# Designing a minibinder against a terminase small subunit

The binder covers a helical surface of the terminase small subunit from Bacillota, where lysines and arginines lie among a few hydrophobic and acidic side chains.

Target sequence: MYDPLPRKAGNKLEKDRRISKEYKRIRKIYKDLPGPLLTLYEGLIERAAYMRVTLEDYEVDLDEGGYTEMFTQSINTPPYERERPVARLYNAMVKNYQVVMKQLADKLPEQSTADVSEEILRFAVGGKK

Starting minibinder, 90 residues: GPFTDADAREFSDSTRRVAPEDLRDLIIDLAEDPDEDDLRILRGLRAGEEPKNFMGRVIGSAFAAFGVTPEDRAEILDAAIAVLERALSR

Predicted starting complex, target first:
């Protein structure tokens, strides 16, 4: 059950609105699949939409705070630069997102064009094509 | 914790400021470029069914978050359904 606190609800609703629009965008790529098959993919589509929105939020954080911070392992060692926790979360989610998007690409209708497949892979980003 | 009369009035005023039209417009925005599945989900919600997809869950969460009464939920859903029905009749 969702907690109906007004401030918390407003932030949650705005993120959910972004996720829902991305969900619908992805779902339309698969609109011609038989209904039972599309129902089977609903969870994967929702996961992809959630990940995309969450990655966008991480990118805002990273744009403001950068990818690295100075870290001291112990009082006896000099500080050194290391990856911020959010950068680690971002990199991990990008990899997971690519897996989800590959699973979705494998399920594209035969009639879907290379353009649609290329668009999905482009969102998976920067890996090899 | 202790919920004062002032807190109750402020909370009540906050929930009263959410007009049915605002929630209808949210639903229509969520169902942008509607299809038959969108209409089916809204009709299911109107009939009291559990949400079957993410859009339905978002709508249900919004109703809960803003404390929307059952009567207002029915009104909001009927209005949104009418908009989608008109859009899909073409």
């Amino acid at each position: 059950m969702y907690d109906p606190l007004p401030r918390k609800a407003g932030n949650k609703l705005e993120k959910d609105r972004r996720i829902s629009k991305e969900y619908k965008r992805i779902r339309k790529i698969y609109k011609d699949l038989p209904g039972p098959l599309l129902t089977l993919y609903e969870g994967l589509i929702e996961r992809a939409a959630y990940m995309r929105v969450t990655l966008e939020d991480y990118e805002v954080d990273l744009d403001e705070g950068g990818y690295t911070e100075m870290f001291t392992q112990s009082i006896n060692t000099p500080p050194y630069e290391r990856e911020r926790p959010v950068a680690r979360l971002y990199n991990a989610m990008v990899k997971n997102y690519q897996v989800v998007m590959k699973q979705l690409a494998d399920k594209l209708p035969e009639q879907s064009t290379a353009d649609v497949s290329e668009e999905i892979l482009r969102f998976a980003v920067g890996g090899k094509k | 914790g202790p919920f004062t009369d002032a807190d109750a009035r402020e909370f009540s005023d906050s929930t009263r400021r959410v007009a049915p039209e605002d929630l209808r417009d949210l639903i229509i925005d969520l169902a942008e470029d509607p299809d038959e599945d969108d209409l089916r989900i809204l009709r299911g919600l109107r009939a009291g069914e559990e949400p079957k997809n993410f859009m339905g869950r978002v709508i249900g969460s919004a109703f809960a978050a803003f404390g929307v009464t059952p009567e207002d939920r029915a009104e909001i859903l009927d209005a949104a359904i009418a908009v989608l029905e008109r859009a899909l009749s073409r």

All structures and outcomes here come from computer predictions of the interface, not from measurements. Each design mutates the reference, the best binder so far. Residues belong to the binder unless marked as the target's.

## The acidic loop and the helices around it

What does D33Y/A65F, adding aromatic rings to a loop and helix 4, do?

Result: It is predicted to impair binding. Asp33 forms a salt bridge with target Lys28, whereas Ala65 has no steady partner. The mutant cannot be placed reliably, and either ring could be responsible.

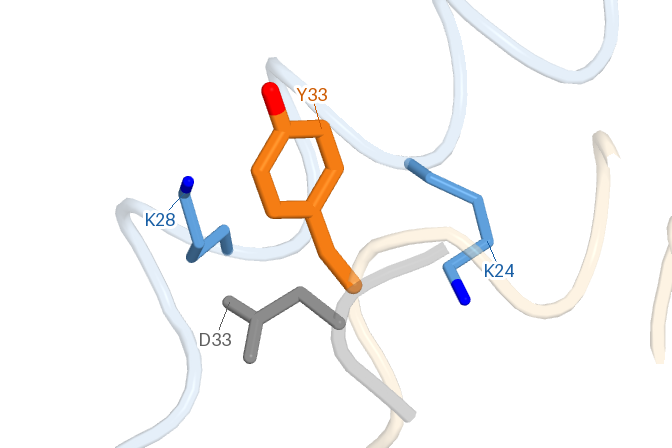
D33Y beside target Lys24 and Lys28, with the old side chain gray, the new one orange and target residues blue. Here and below, any dashes link polar atoms that lie close in one sampled model; the text counts only contacts that most of the models share.

How does P34N/F66G, in the same loop and helix, fare?

Result: Predicted binding is about the same. Gly66 loses the phenylalanine's contact with target Leu13, but the binder shifts and Asp22 meets that leucine, perhaps compensating. Asn34 gives up only a marginal contact.

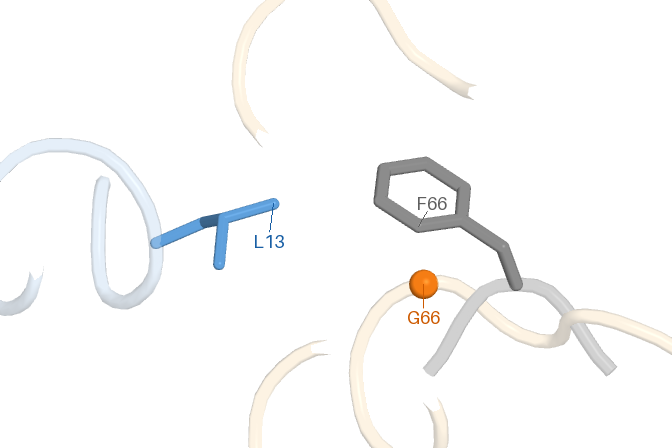
F66G beside target Leu13.

What if helix 4 trades rings for amides, in F54N/F66N?

Result: This is predicted to impair binding severely, leaving no dependable placement. In the reference, Phe54 lies against target Asp16, Ile19, Ser20 and Glu46. Since position 66 tolerates glycine, suspicion falls on Asn54, though it is not tested alone.

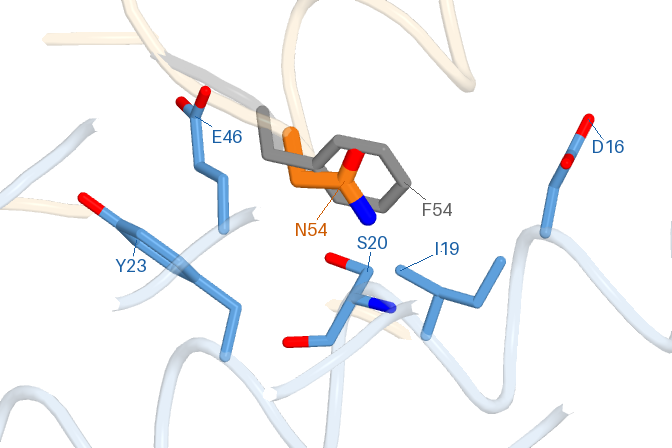
F54N among target Asp16, Ile19, Ser20, Tyr23 and Glu46.

What does A31L do in helix 2?

Result: A large impairment of binding is predicted. Ala31 only grazes target Lys24. Leucine may crowd this spot or disturb the binder's fold, but the model is too uncertain to say.

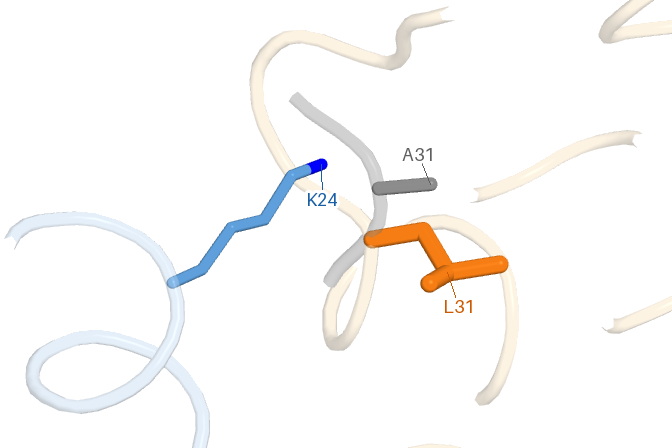
A31L beside target Lys24.

What follows when D33Q removes a loop charge?

Result: Predicted binding hardly changes. A hydrogen bond replaces the salt bridge to target Lys28, suggesting that a neutral polar partner suffices here.

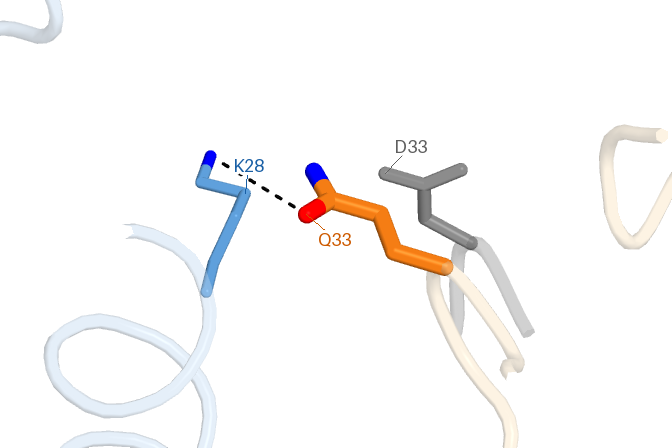
D33Q beside target Lys28.

How about L26F/N53Q, enlarging side chains in helix 2 and the loop before helix 4?

Result: The pair is predicted to impair binding greatly. Leu26 rests against target Leu13, and Asn53 brushes target Tyr23. A rigid ring may fit poorly at 26, but without a trustworthy model the cause stays open.

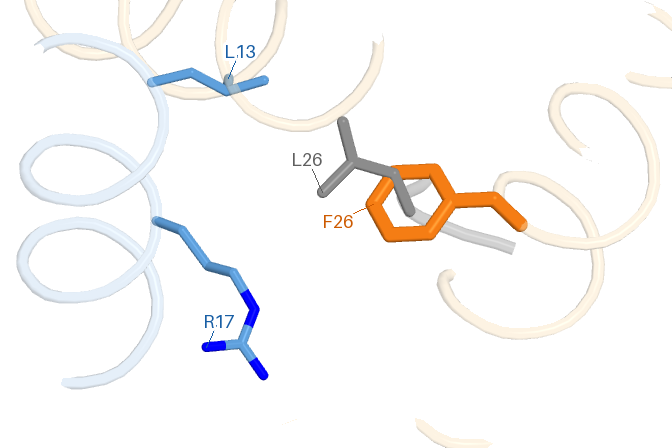
L26F, laid onto the reference pose, beside target Leu13 and Arg17.

## Helix 4 and the middle of the target helix

What comes of R17I/V58Q, in an early loop and helix 4?

Result: It is predicted to improve binding and becomes the reference. Arg17 has no steady contact, while Ile17 just reaches target Met1, and the shifted binder sets Pro20 against target Tyr2. Gln58 replaces valine's glancing contacts, meeting target Asp16 and hydrogen bonding to target Ser20. Either mutation could account for the gain.

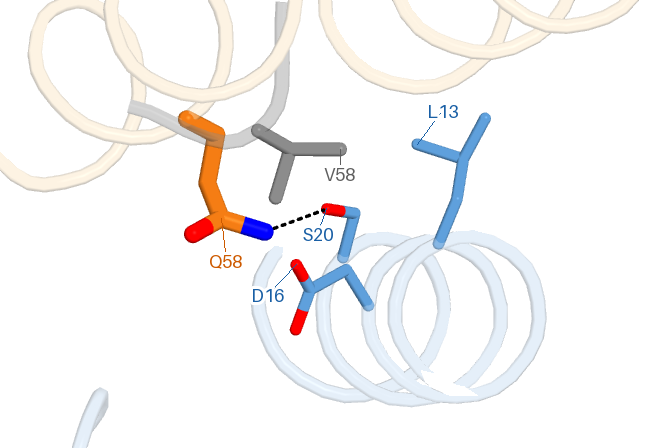
V58Q among target Leu13, Asp16 and Ser20.

What does F54P do at the start of helix 4?

Result: Proline is predicted to impair binding. It keeps contact with target Tyr23 and Glu46 but loses target Ile19 and Ser20, plausibly because its smaller ring covers less surface in this pose.

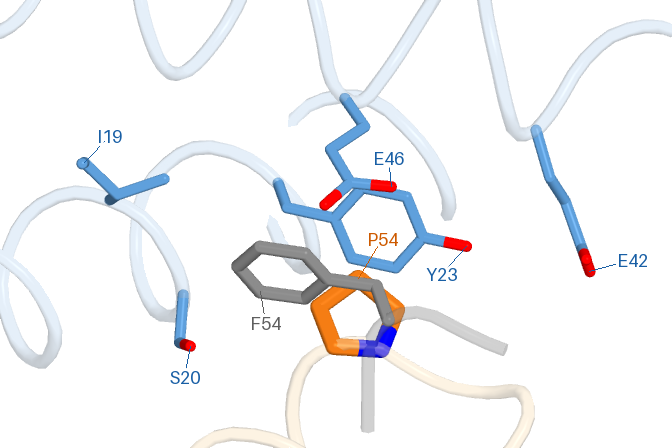
F54P among target Ile19, Ser20, Tyr23, Glu42 and Glu46.

And F54Y, at the same position?

Result: Modelled binding stays level. Tyrosine preserves the ring's contacts and adds a backbone hydrogen bond with target Glu42, while Gln58 loses its bond to target Ser20. These changes may cancel.

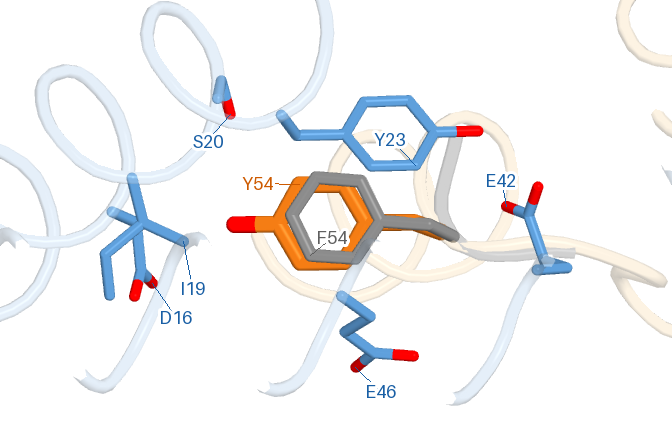
F54Y among target Asp16, Ile19, Ser20, Tyr23, Glu42 and Glu46.

What if N53F/F54P moves the aromatic ring one position earlier?

Result: Little change in binding is predicted. Phe53 settles against target Tyr23, which asparagine only skims, and Pro54 meets target Ser20 and Tyr23. The new ring may make up for the old one.

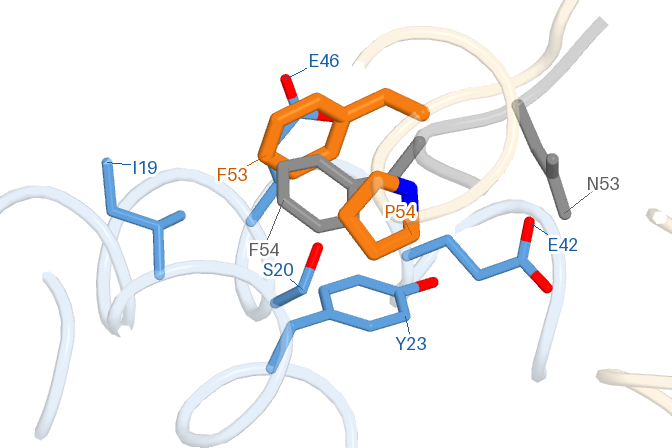
N53F/F54P among target Ile19, Ser20, Tyr23, Glu42 and Glu46.

Farther along helix 4, how does A62Y/F66L fare?

Result: It is predicted to impair binding. Leu66 retains contact with target Leu5 and Leu13, and Tyr62 reaches beyond alanine to bond with the backbone of target Leu13 and Arg17. However, Leu30 and Glu32 lose backbone hydrogen bonds to target Lys24, so the local gain may cost more elsewhere.

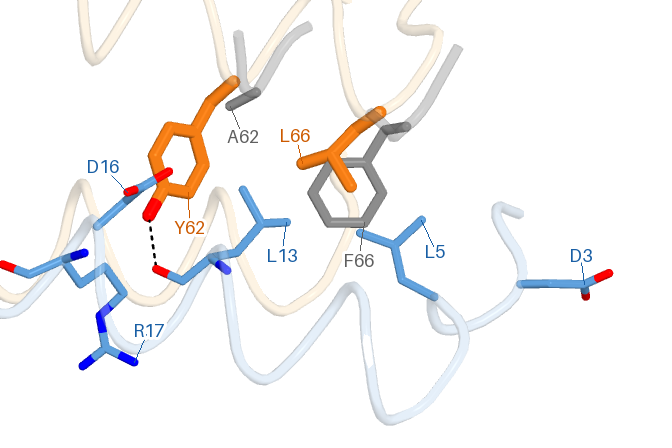
A62Y/F66L among target Asp3, Leu5, Leu13, Asp16 and Arg17.

What happens when Q58V restores the original valine?

Result: The reversion is predicted to improve binding and is kept. Val58 still touches target Asp16 but lacks the hydrogen bond to target Ser20, so the contacts do not explain the gain. The new reference differs from the start only by R17I, which therefore earns credit for the earlier improvement.

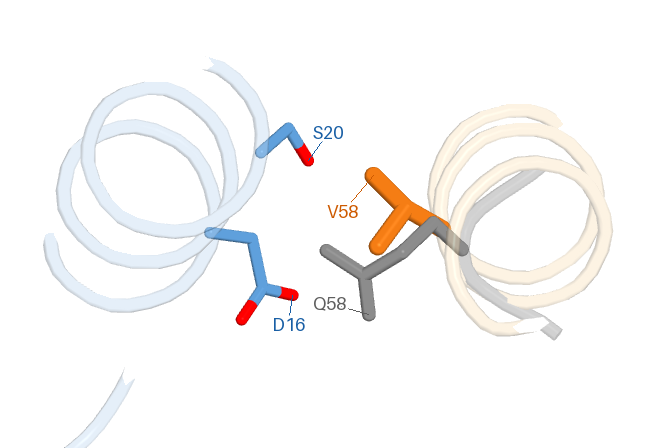
Q58V beside target Asp16 and Ser20.

## The end of helix 2

How does A31L behave in this reference?

Result: Again it is predicted to impair binding sharply, with no credible docked arrangement. Ala31 has no steady target contact here, which suggests that its small size is what matters.

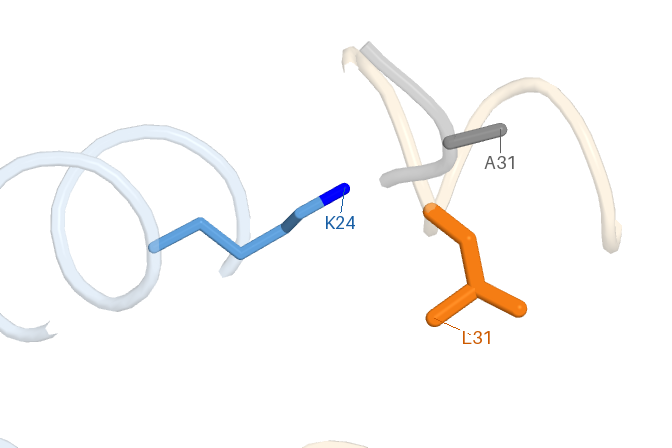
A31L beside target Lys24.

What about its neighbor, with L30Y?

Result: Predicted binding is essentially unchanged. Tyr30 keeps the backbone hydrogen bond to target Lys24 but leaves target Ser20, where Met55 appears to fill in.

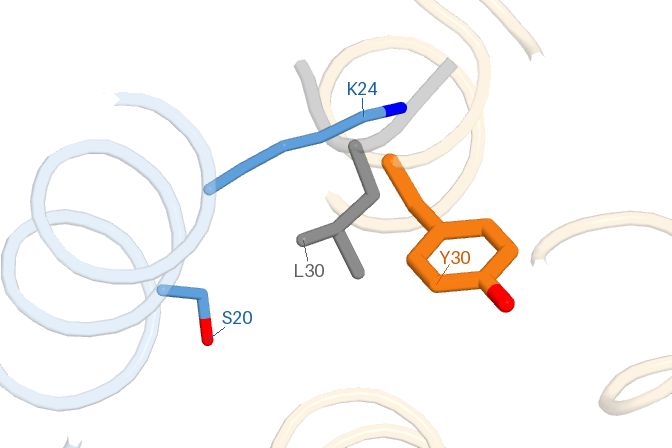
L30Y beside target Ser20 and Lys24.

## Across the interface to the target's N-terminal loop

What does F54P/G60H do to helix 4's side of the interface?

Result: Together they are predicted to improve binding, and both carry forward. Pro54 loses target Ile19 but holds target Ser20, Tyr23 and Glu46. His60, like glycine, has no steady target contact. The binder shifts, forming backbone hydrogen bonds from Val18 to target Tyr2 and from Ala31 to target Lys24. Proline often suits a helix start, and replacing glycine can steady a helix, but that explanation is an inference, and G60H is not tested alone.

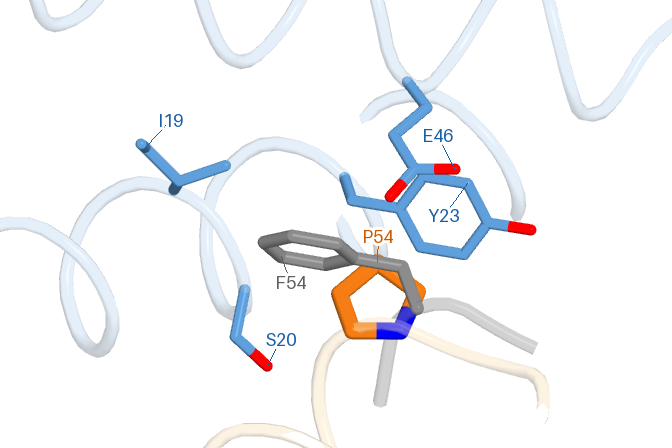
F54P among target Ile19, Ser20, Tyr23 and Glu46.

What is the effect of R9P/S14G, in helix 1 and the following loop?

Result: Binding is predicted to be heavily impaired. Neither position steadily touches the target before or after, yet the pose shifts and the new Val18 and Ala31 bonds disappear. Proline within a helix and a flexible glycine may loosen the supporting fold.

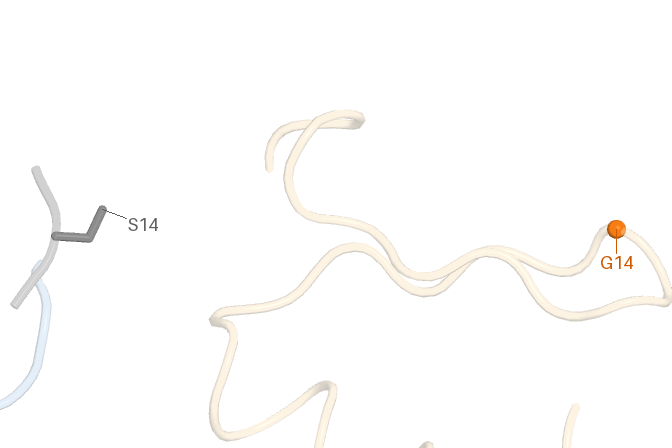
S14G, with the old binder laid onto the new pose and no target residue close enough to draw.

How does D29Q/F66I, in helices 2 and 4, compare?

Result: It is predicted to impair binding. Asp29 forms salt bridges with target Arg17 and Lys21, whereas neutral Gln29 engages only the arginine. Ile66 keeps contact with target Tyr2 and Leu5, making the lost charge the likelier, though unproven, cause.

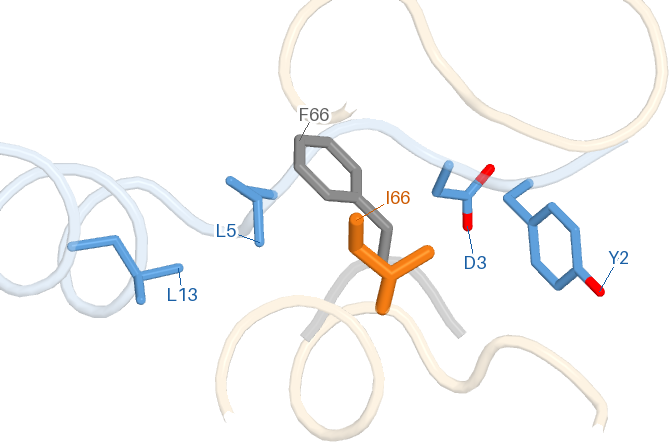
F66I among target Tyr2, Asp3, Leu5 and Leu13.

And L30Y/R57Q, in the same two helices?

Result: The prediction is a major impairment of binding, with no reliable placement. In the reference, Leu30 leans on target Arg17 and Arg57 pairs with target Glu46. The earlier tolerance of L30Y points to the lost salt bridge, although Leu30 now has a different partner.

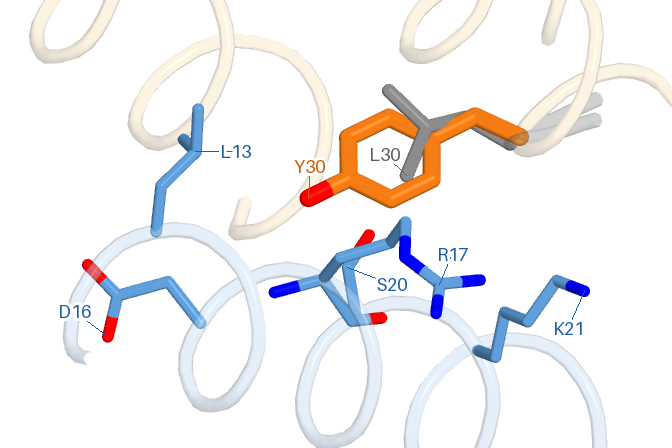
L30Y among target Leu13, Asp16, Arg17, Ser20 and Lys21.

What does A65M/V68T do around the end of helix 4?

Result: These mutations are predicted to impair binding. Met65 reaches target Ala9 and Leu13, where alanine only brushes target Leu5. But polar Thr68 loses valine's contact with target Tyr2, Val18 loses its bond there, and Phe66 leaves target Leu5. Loosening this loop probably outweighs the added packing.

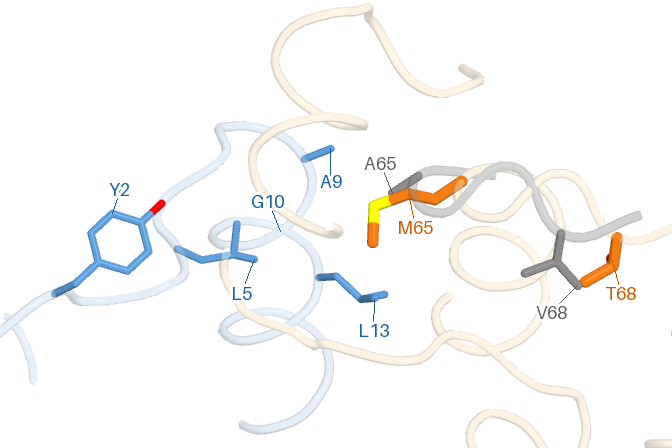
A65M/V68T among target Tyr2, Leu5, Ala9, Gly10 and Leu13.

## The whole interface

The best design is R17I/F54P/G60H, with a confidently modelled interface and far better predicted binding than the start.

Final sequence: GPFTDADAREFSDSTRIVAPEDLRDLIIDLAEDPDEDDLRILRGLRAGEEPKNPMGRVIHSAFAAFGVTPEDRAEILDAAIAVLERALSR

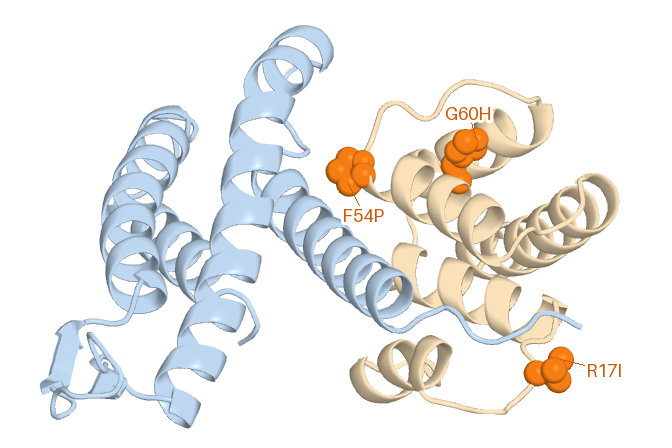
The final complex, with the target pale blue, the binder pale orange and side chains that differ from the start as orange spheres.

The predictions favor acidic side chains along the target's basic helix: Asp29 and Glu32 around target Arg17 and Lys21, Asp38 at target Lys24, and Asp37 at target Arg27. Position 33 accepts aspartate or glutamine opposite target Lys28, while Arg57 supplies a positive partner for target Glu46.

They also favor hydrophobic Leu23, Phe66 and Val68 around target Tyr2, a backbone bond there from Val18, isoleucine at 17 and valine at 58. Position 54 suits a ring against target Tyr23, either aromatic or, when accompanied by His60, proline.

The predictions argue against leucine at 31 and, less certainly because the mutations come in pairs, against neutralizing 29 or 57, aromatics at 26 or 33, asparagine at 54, threonine at 68 and proline within helix 1. An added contact is best avoided if it displaces those that hold the rest of the interface.